Design review of a minibinder against Ankyrin

The target was Ankyrin, with the sequence: MHTAENYLQLEPSADKNYAIRLAARNGHTEIGKYLLTNPRVDPSANCNFAIQWASNYGHANVVKLLLEDPRVDPSANANFAIKWASYNGHAYVVKLLLADSRVDPSANDNFAIKWASYNGHADVVKLLLADSRVDPSADDNIAIKSASQYGHAEVVKLLLADSRVDRYNNAIQ

The starting minibinder had the sequence: MASRFSRSDRASFRRFRRQERAFIAELERRARALRRGEGPGLSRRLRRILLPMILTTLREYRAQ

Structure prediction before any mutation:
């Protein structure tokens, strides 16, 4: 008996959809896929918990699966998904989320690029910089200041090449 | 480093921690219910599948 077939026996309405939420948080894409063949399973349950936490943990295949369902709102909870995927360096999840027009990558005073830069996630920074809504100079240029302070050379290069980063970053040298 | 946290940044970190704590508490309740054989419409097979998943997830949170 395959593990996926065992999950086909799950009672999906037993608990306000915690099975899909647990599968998403843990990156169990095939379990998530089989659960979603049942129309009573709601992937947006608990304020879109599934996509938020799949995004936080970098489960791109689950995020992709969830985004196919029109009930799912990837911008829910103040754009939790893009903010925490960016914070944690999950570039492919960030790419998937940016393709959805409801997602605001500048949410919460550009939290995503500030913290991706602070944490040295150059792949994420590159993706965010390609979006014109993003302000890489937000919060007194904290993105390039913190990337410089912590030695994130690739992030610094990306930020310095972007015209939206003003000359106040040059004043920090 | 903490000197550059905006009010908006602090709200984001609080929301993250609050959601995480709530989910951990939910997992603990469900683990206890499954151990006692409680839960609406749950088969013995479902309990055997879900309980290890919950316990593994709880272990991950506790190791952080």

All structures and outcomes described here came from computational models, and none was checked by experiment.

The first variant, L27A in the binder's first helix, ranked about level with the starting design. Leu27 had only grazed target Leu22, and alanine made a similarly faint contact with target Tyr18, while binder Phe23 settled against both. The leucine probably had little to lose at the interface. The starting design remained the incumbent.

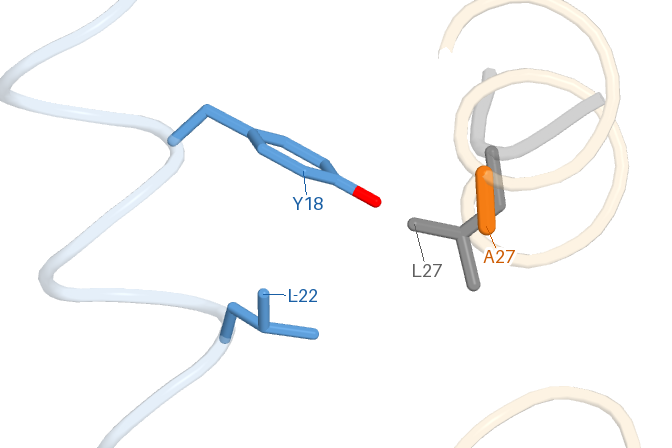
L27A beside target Tyr18 and Leu22, with the old side chain in gray, the new one in orange and target residues in blue. Here and below, any dashes link polar atoms that lie close in one sampled model; the text goes by what most predictions agree on, which may be fewer bonds.

D9F/Q19M/L46Y was predicted to impair binding severely. In the first helix, Phe9 traded a salt bridge with target Lys114 for a place among target Trp84, Tyr87, Phe111 and Trp115, and Met19 lost glutamine's hydrogen bonds to target Gln52 and Trp53. Tyr46, in the second helix, left target Leu10. Binder Phe13 already occupied that aromatic patch and now lost touch with Tyr87, so the rings may have competed, although no mutation could be blamed alone.

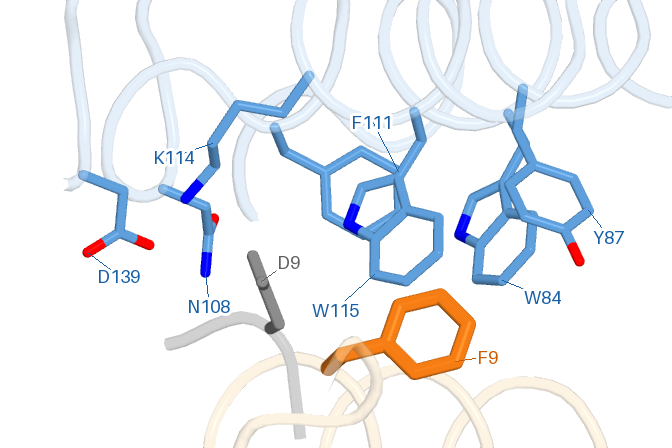
D9F among target Trp84, Tyr87, Phe111, Lys114 and Trp115.

F16K, in the first helix, brought a predicted gain. Phenylalanine had rested against target Trp53, Asn56, Phe80 and Trp84. Lysine kept the aromatic contacts and formed a hydrogen bond to Asn56, suggesting that a hydrocarbon stem with a polar tip suited this mixed surface. Elsewhere, binder Arg4 and Asp9 gained hydrogen bonds to target Gln149 and Asn108, respectively, which may also have helped. This variant became the incumbent.

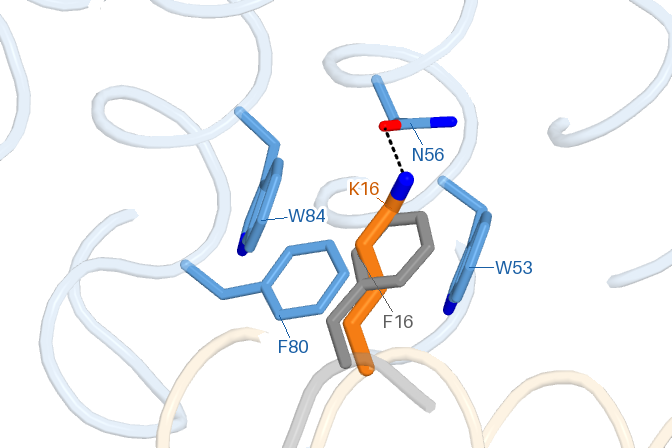
F16K with target Trp53, Asn56, Phe80 and Trp84.

On that background, R4H/K16N/S43M left predicted affinity essentially unchanged and was not kept. Binder Asn16 stayed against the same aromatics without bonding to target Asn56, and His4, in the opening loop, lost the bond to target Gln149. Met43, in the loop between the helices, newly reached target Asp15, Lys16 and Tyr18. Either the new packing offset the losses or those bonds mattered little.

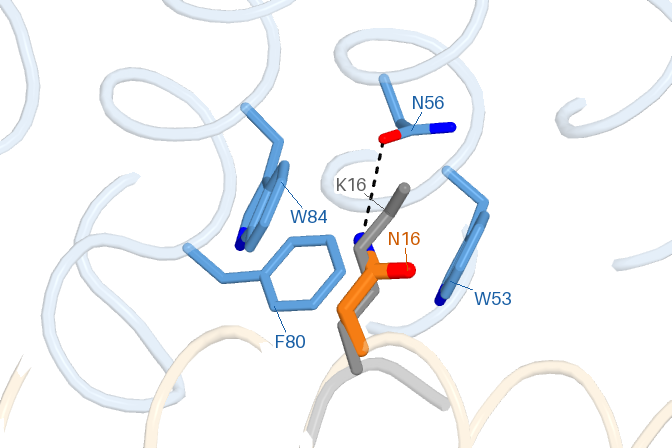
K16N surrounded by target Trp53, Asn56, Phe80 and Trp84.

F13Y ranked alongside the incumbent, which stayed in place. In the first helix, Phe13 had contacted target Trp84, Tyr87, Phe111 and Trp115, whereas tyrosine retained only Trp84. The contacts did not explain why this apparent loss was tolerated.

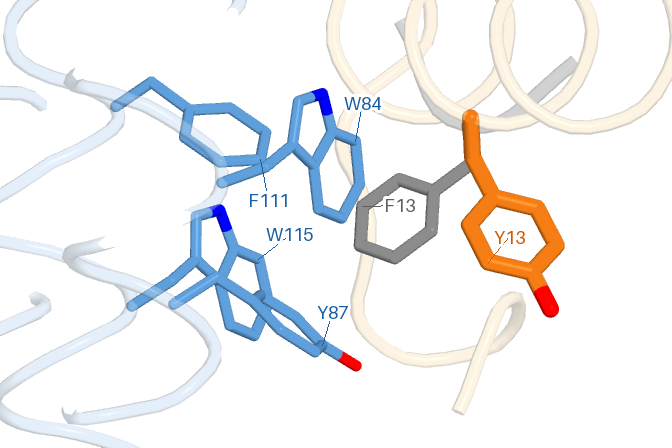
F13Y facing target Trp84, Tyr87, Phe111 and Trp115.

E20G/R30L/P40G produced neither a predicted gain nor a loss. In the first helix, Gly20 gave up glutamate's salt bridge to target Arg25 and hydrogen bond to target Tyr57. Leu30 lost the salt bridge to target Asp15 but stayed against target Tyr18, and binder loop position 40 had no lasting contact in either form. Both salt bridges therefore seemed dispensable.

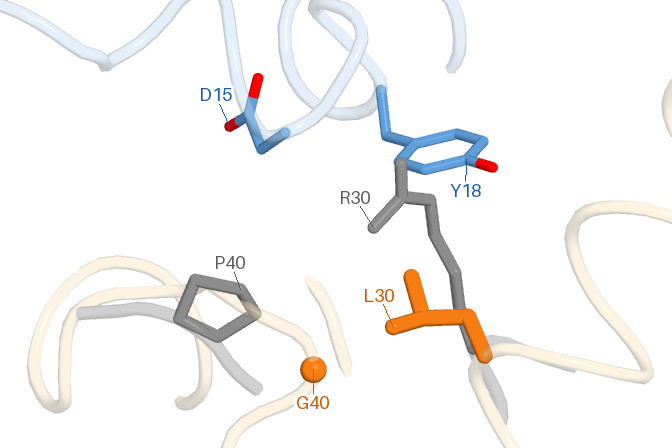
R30L/P40G shown with target Asp15 and Tyr18.

With E20Q/F23Y/L46K, predicted binding held steady. Binder Gln20 kept only its contact with target Trp53. Further along the first helix, Phe23 had lain against target Arg21, Leu22, Arg25 and Phe49, of which tyrosine retained just Phe49. Binder position 46 shifted from target Tyr7 to Leu10. New interactions of binder Glu60 and Tyr61 with target Arg25 may have compensated.

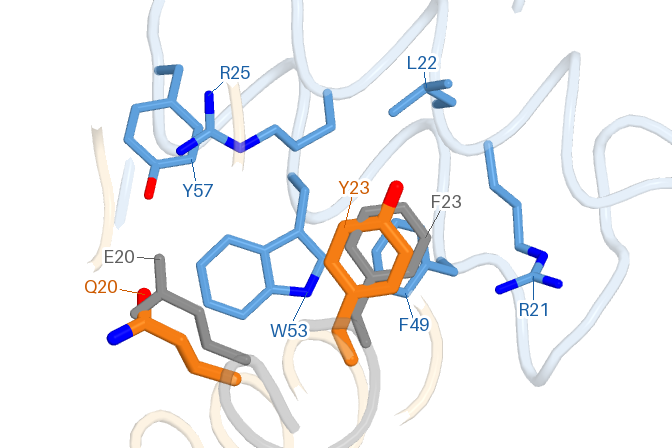
E20Q/F23Y near target Arg21, Leu22, Arg25, Phe49, Trp53 and Tyr57.

F23L alone was predicted to destabilize the complex. Leucine reached only target Phe49, and binder Gln19, a helical turn away, lost packing against target Phe49 and Trp53 and its hydrogen bond to Gln52. Since tyrosine had been tolerated with equally reduced contacts, an aromatic ring at position 23 may have mattered partly by supporting the neighboring interface.

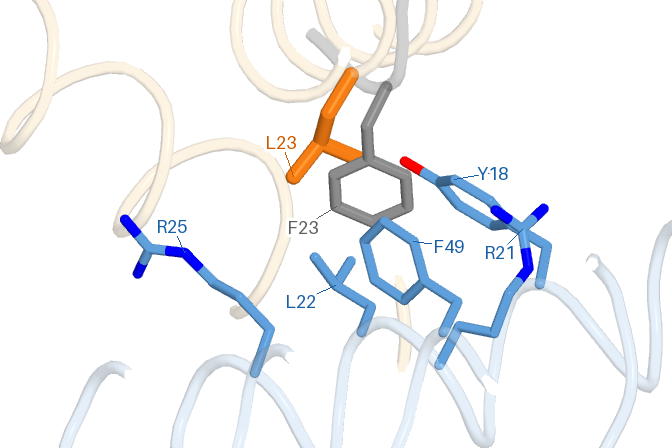
F23L with target Tyr18, Arg21, Leu22, Arg25 and Phe49.

E20R/L27H/L42E gave a large predicted loss. The binder could not be placed reliably, so its new contacts were unknown. Previously, binder Glu20 had paired with target Arg25, Leu27 had rested on target Leu22, and loop residue Leu42 had brushed target Tyr18. Removing the charge at position 20 had been harmless, but reversing it might have repelled Arg25; the other mutations could also have contributed.

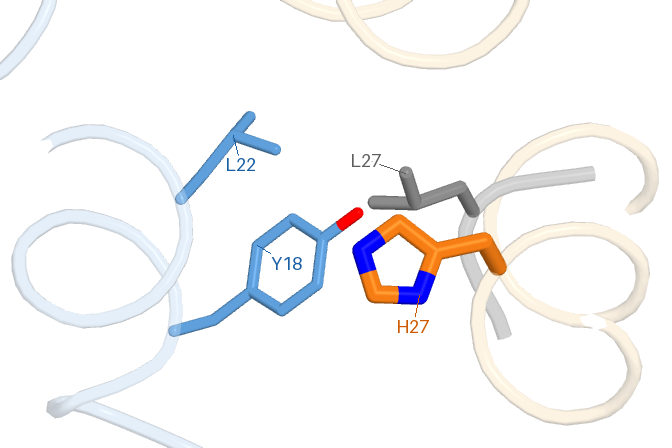
L27H shown with target Tyr18 and Leu22.

Predicted affinity fell with K16Q/F23N/R45N. Binder Gln16 reproduced lysine's contacts, including the hydrogen bond to target Asn56. Asn23, however, held only target Phe49, and Asn45 in the second helix lost a backbone hydrogen bond to target Tyr7. Binder Gln19 again let go of target Phe49 and Gln52. The resemblance to F23L made the missing ring a plausible cause.

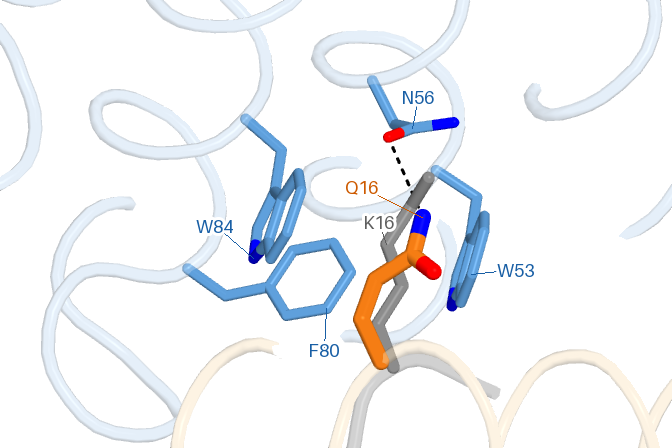
K16Q among target Trp53, Asn56, Phe80 and Trp84.

R4D/F13E/E20K ranked far worse than the incumbent, and no trustworthy bound arrangement emerged. The mutations replaced the arginine that had bonded to target Gln149, put a carboxylate where binder Phe13 had met the aromatic patch, and turned the partner of target Arg25 positive. Burying a charge and bringing like charges together are both usually costly, but their effects could not be separated here.

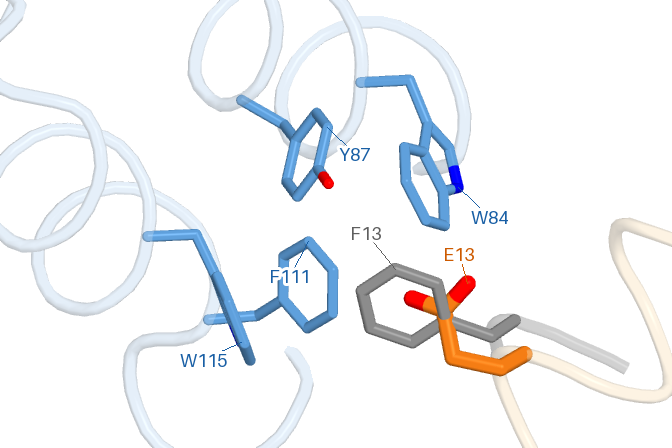
F13E superimposed on the earlier design's pose, with target Trp84, Tyr87, Phe111 and Trp115.

K16R/E26R/R45I was predicted to impair binding. Binder Arg16 preserved the contacts of lysine. In the first helix, Glu26 had formed a salt bridge with target Arg21, whereas Arg26 lay against target Tyr18 and placed a positive charge near Arg21. Binder Ile45 lost hold of target Tyr7. Repulsion was a reasonable explanation, though the change at position 45 could have shared responsibility.

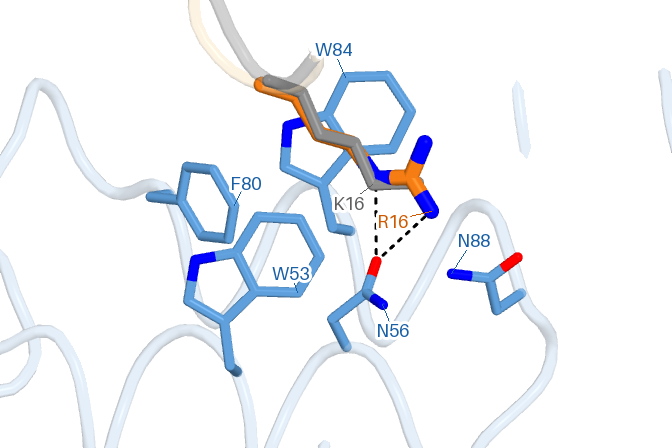
K16R beside target Trp53, Asn56, Phe80, Trp84 and Asn88.

M1F, at the binder's amino terminus, made no appreciable difference to the ranking and was not carried forward. Met1 had made no persistent contact in the incumbent, while phenylalanine reached target Trp115 and Tyr118. The cost of ordering a flexible end may have cancelled the benefit of this packing.

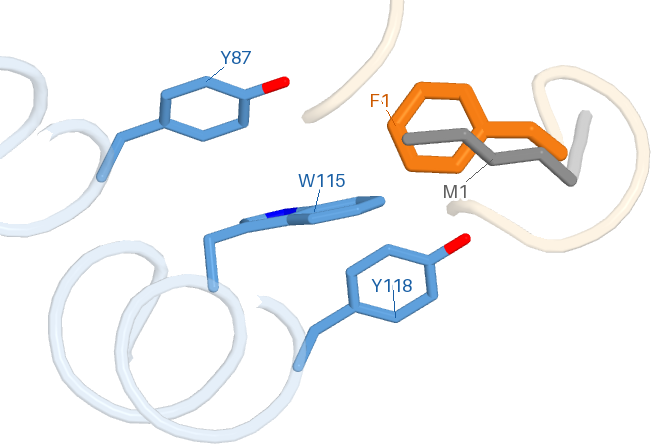
M1F near target Tyr87, Trp115 and Tyr118.

S8T/F13N/R30Y, all in the first helix, resulted in a predicted loss. Thr8, like serine, only skimmed target Asn108, and Tyr30 kept target Tyr18 while losing the Asp15 salt bridge. Asn13 retained just Trp84 of the target's aromatic patch, and binder Gln19 lost its bond to target Gln52. Tyrosine at position 13 had kept the same lone partner without penalty, so ring size or hydrophobicity may have been the difference.

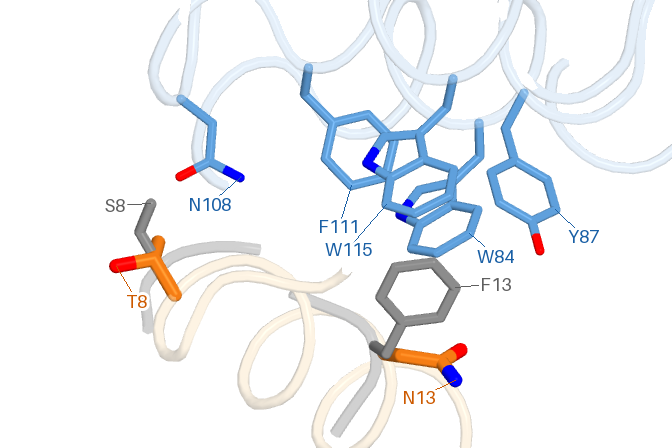
S8T/F13N with target Trp84, Tyr87, Asn108, Phe111 and Trp115.

R30L by itself was predicted to be neutral for binding. Leucine maintained the contact with target Tyr18 and surrendered the salt bridge to target Asp15, while binder Glu26 also came to lie against Tyr18. This supported the inference that position 30 did not need a charge.

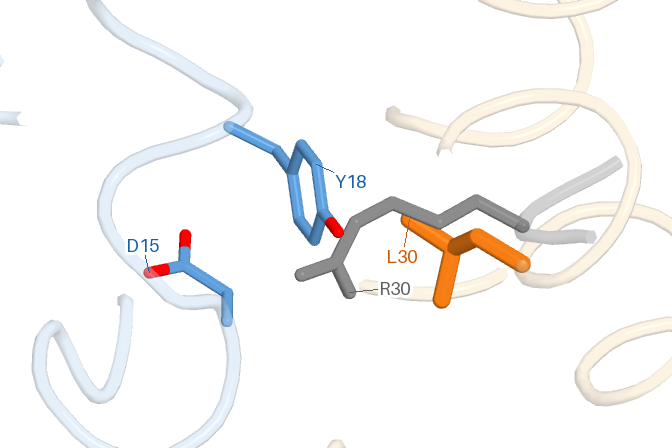
R30L next to target Asp15 and Tyr18.

F5K/F23V/S43P ranked worse. In the binder's loops, Lys5 still leaned on target Trp115 and Pro43, like serine, had no stable partner. Val23 kept only target Phe49, and binder Glu20 lost its polar links to target Arg25 and Tyr57. Valine is small and a poor helix former, and the result fit the other nonaromatic replacements at position 23 without isolating that mutation.

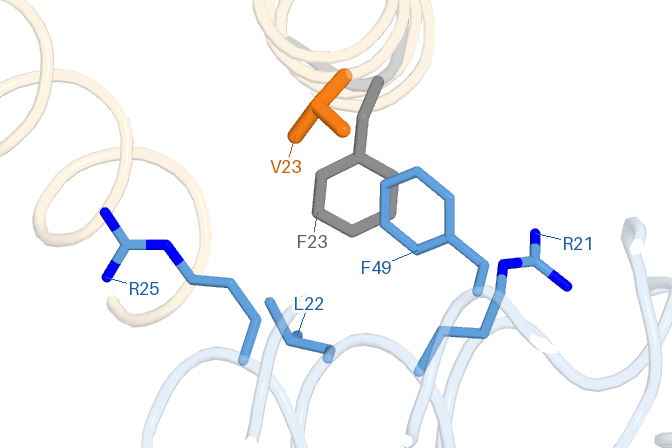
F23V facing target Arg21, Leu22, Arg25 and Phe49.

D9Q left predicted affinity about where it was. Binder Asp9 had paired with target Lys114 but also sat near the like charge of target Asp139. Glutamine removed both interactions, kept contact with target Phe111 and Trp115, and hydrogen bonded to the backbone of target Asn108 and Asp109. The lost attraction may have been balanced by the relieved repulsion and backbone bonds. Asp9 was retained.

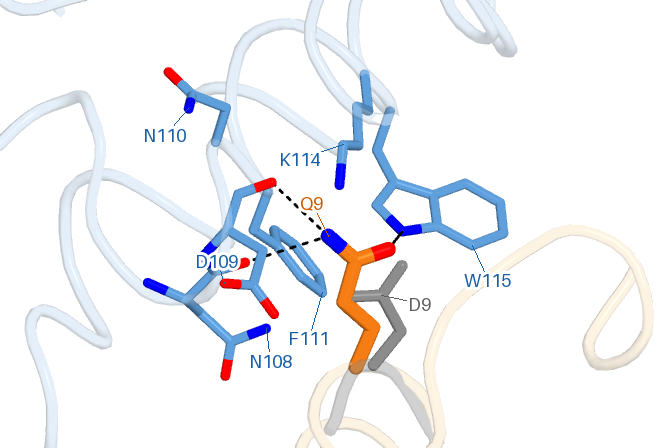
D9Q among target Asn108, Asp109, Phe111, Lys114 and Trp115.

A2P/R30Q/I54S was predicted to stabilize the complex and became the incumbent. In the second helix, Ile54 had only grazed target Tyr18 and Leu22, whereas serine hydrogen bonded to Tyr18. Binder Gln30 gave up the salt bridge with target Asp15 but stayed on Tyr18, now joined by binder Glu26 and Leu27. Position 2, in the opening loop, had no lasting contact before or after. A closer fit around Tyr18 was a plausible source of the gain, but none of these mutations was tested alone.

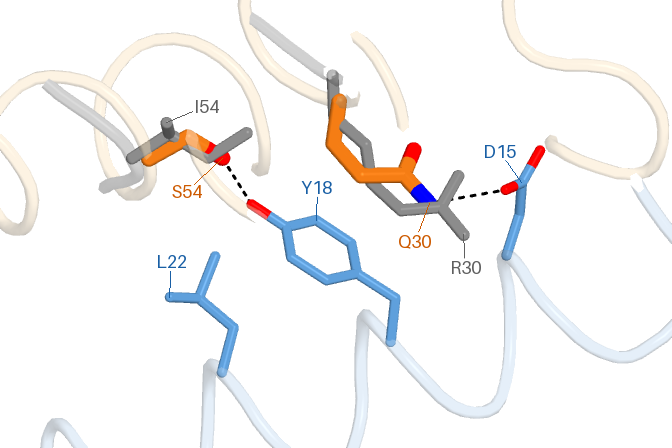
R30Q/I54S with target Asp15, Tyr18 and Leu22.

The best design overall carried A2P/F16K/R30Q/I54S and ranked far better than the start, with a confidently predicted interface. Its sequence was: MPSRFSRSDRASFRRKRRQERAFIAELERQARALRRGEGPGLSRRLRRILLPMSLTTLREYRAQ

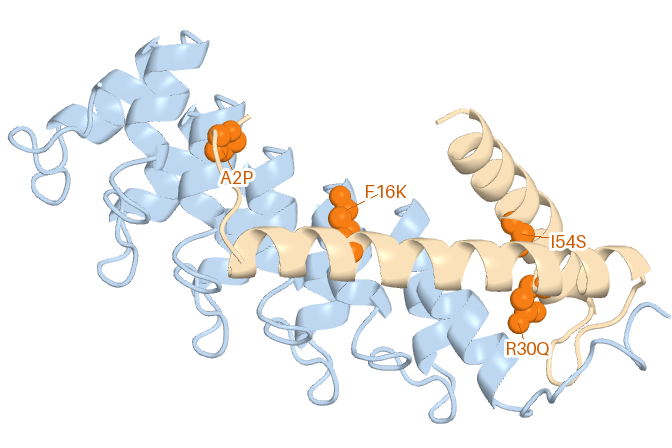
The whole final complex, with the target in pale blue, the binder in pale orange and the side chains changed from the start as orange spheres.

The predictions favored a binder whose first helix laid aromatic rings along the target's aromatic surface. Binder Phe13 met target Trp84, Tyr87, Phe111 and Trp115, while binder Phe23 met target Tyr18, Leu22, Arg25 and Phe49. Tyrosine was tolerated at either position. Between them, position 16 did better with lysine than with phenylalanine, the only gain traced to a single mutation, apparently because it combined packing with a polar end. Binder position 9 accepted aspartate or glutamine. Gln19, bonded to target Gln52 and Trp53, and Glu26, paired with target Arg21, looked worth preserving, although each was changed only in combination.

Around target Tyr18, the models favored binder Gln30 and a small hydrogen-bonding Ser54, introduced together with Pro2. In the second helix, Met53, Thr57, Glu60 and Tyr61 covered the region of target Leu22, Arg25 and Asn26, but their preferences were never probed. Extra packing at the amino terminus brought no predicted benefit, and the salt bridges from binder positions 20 and 30 appeared optional. The clearest thing to avoid was a nonaromatic residue at binder position 23. On the weaker evidence of combined mutations, the predictions also disfavored a nonaromatic polar or charged residue at 13, a bulky ring at 9, and positive charges at 20 or 26, opposite the target's arginines.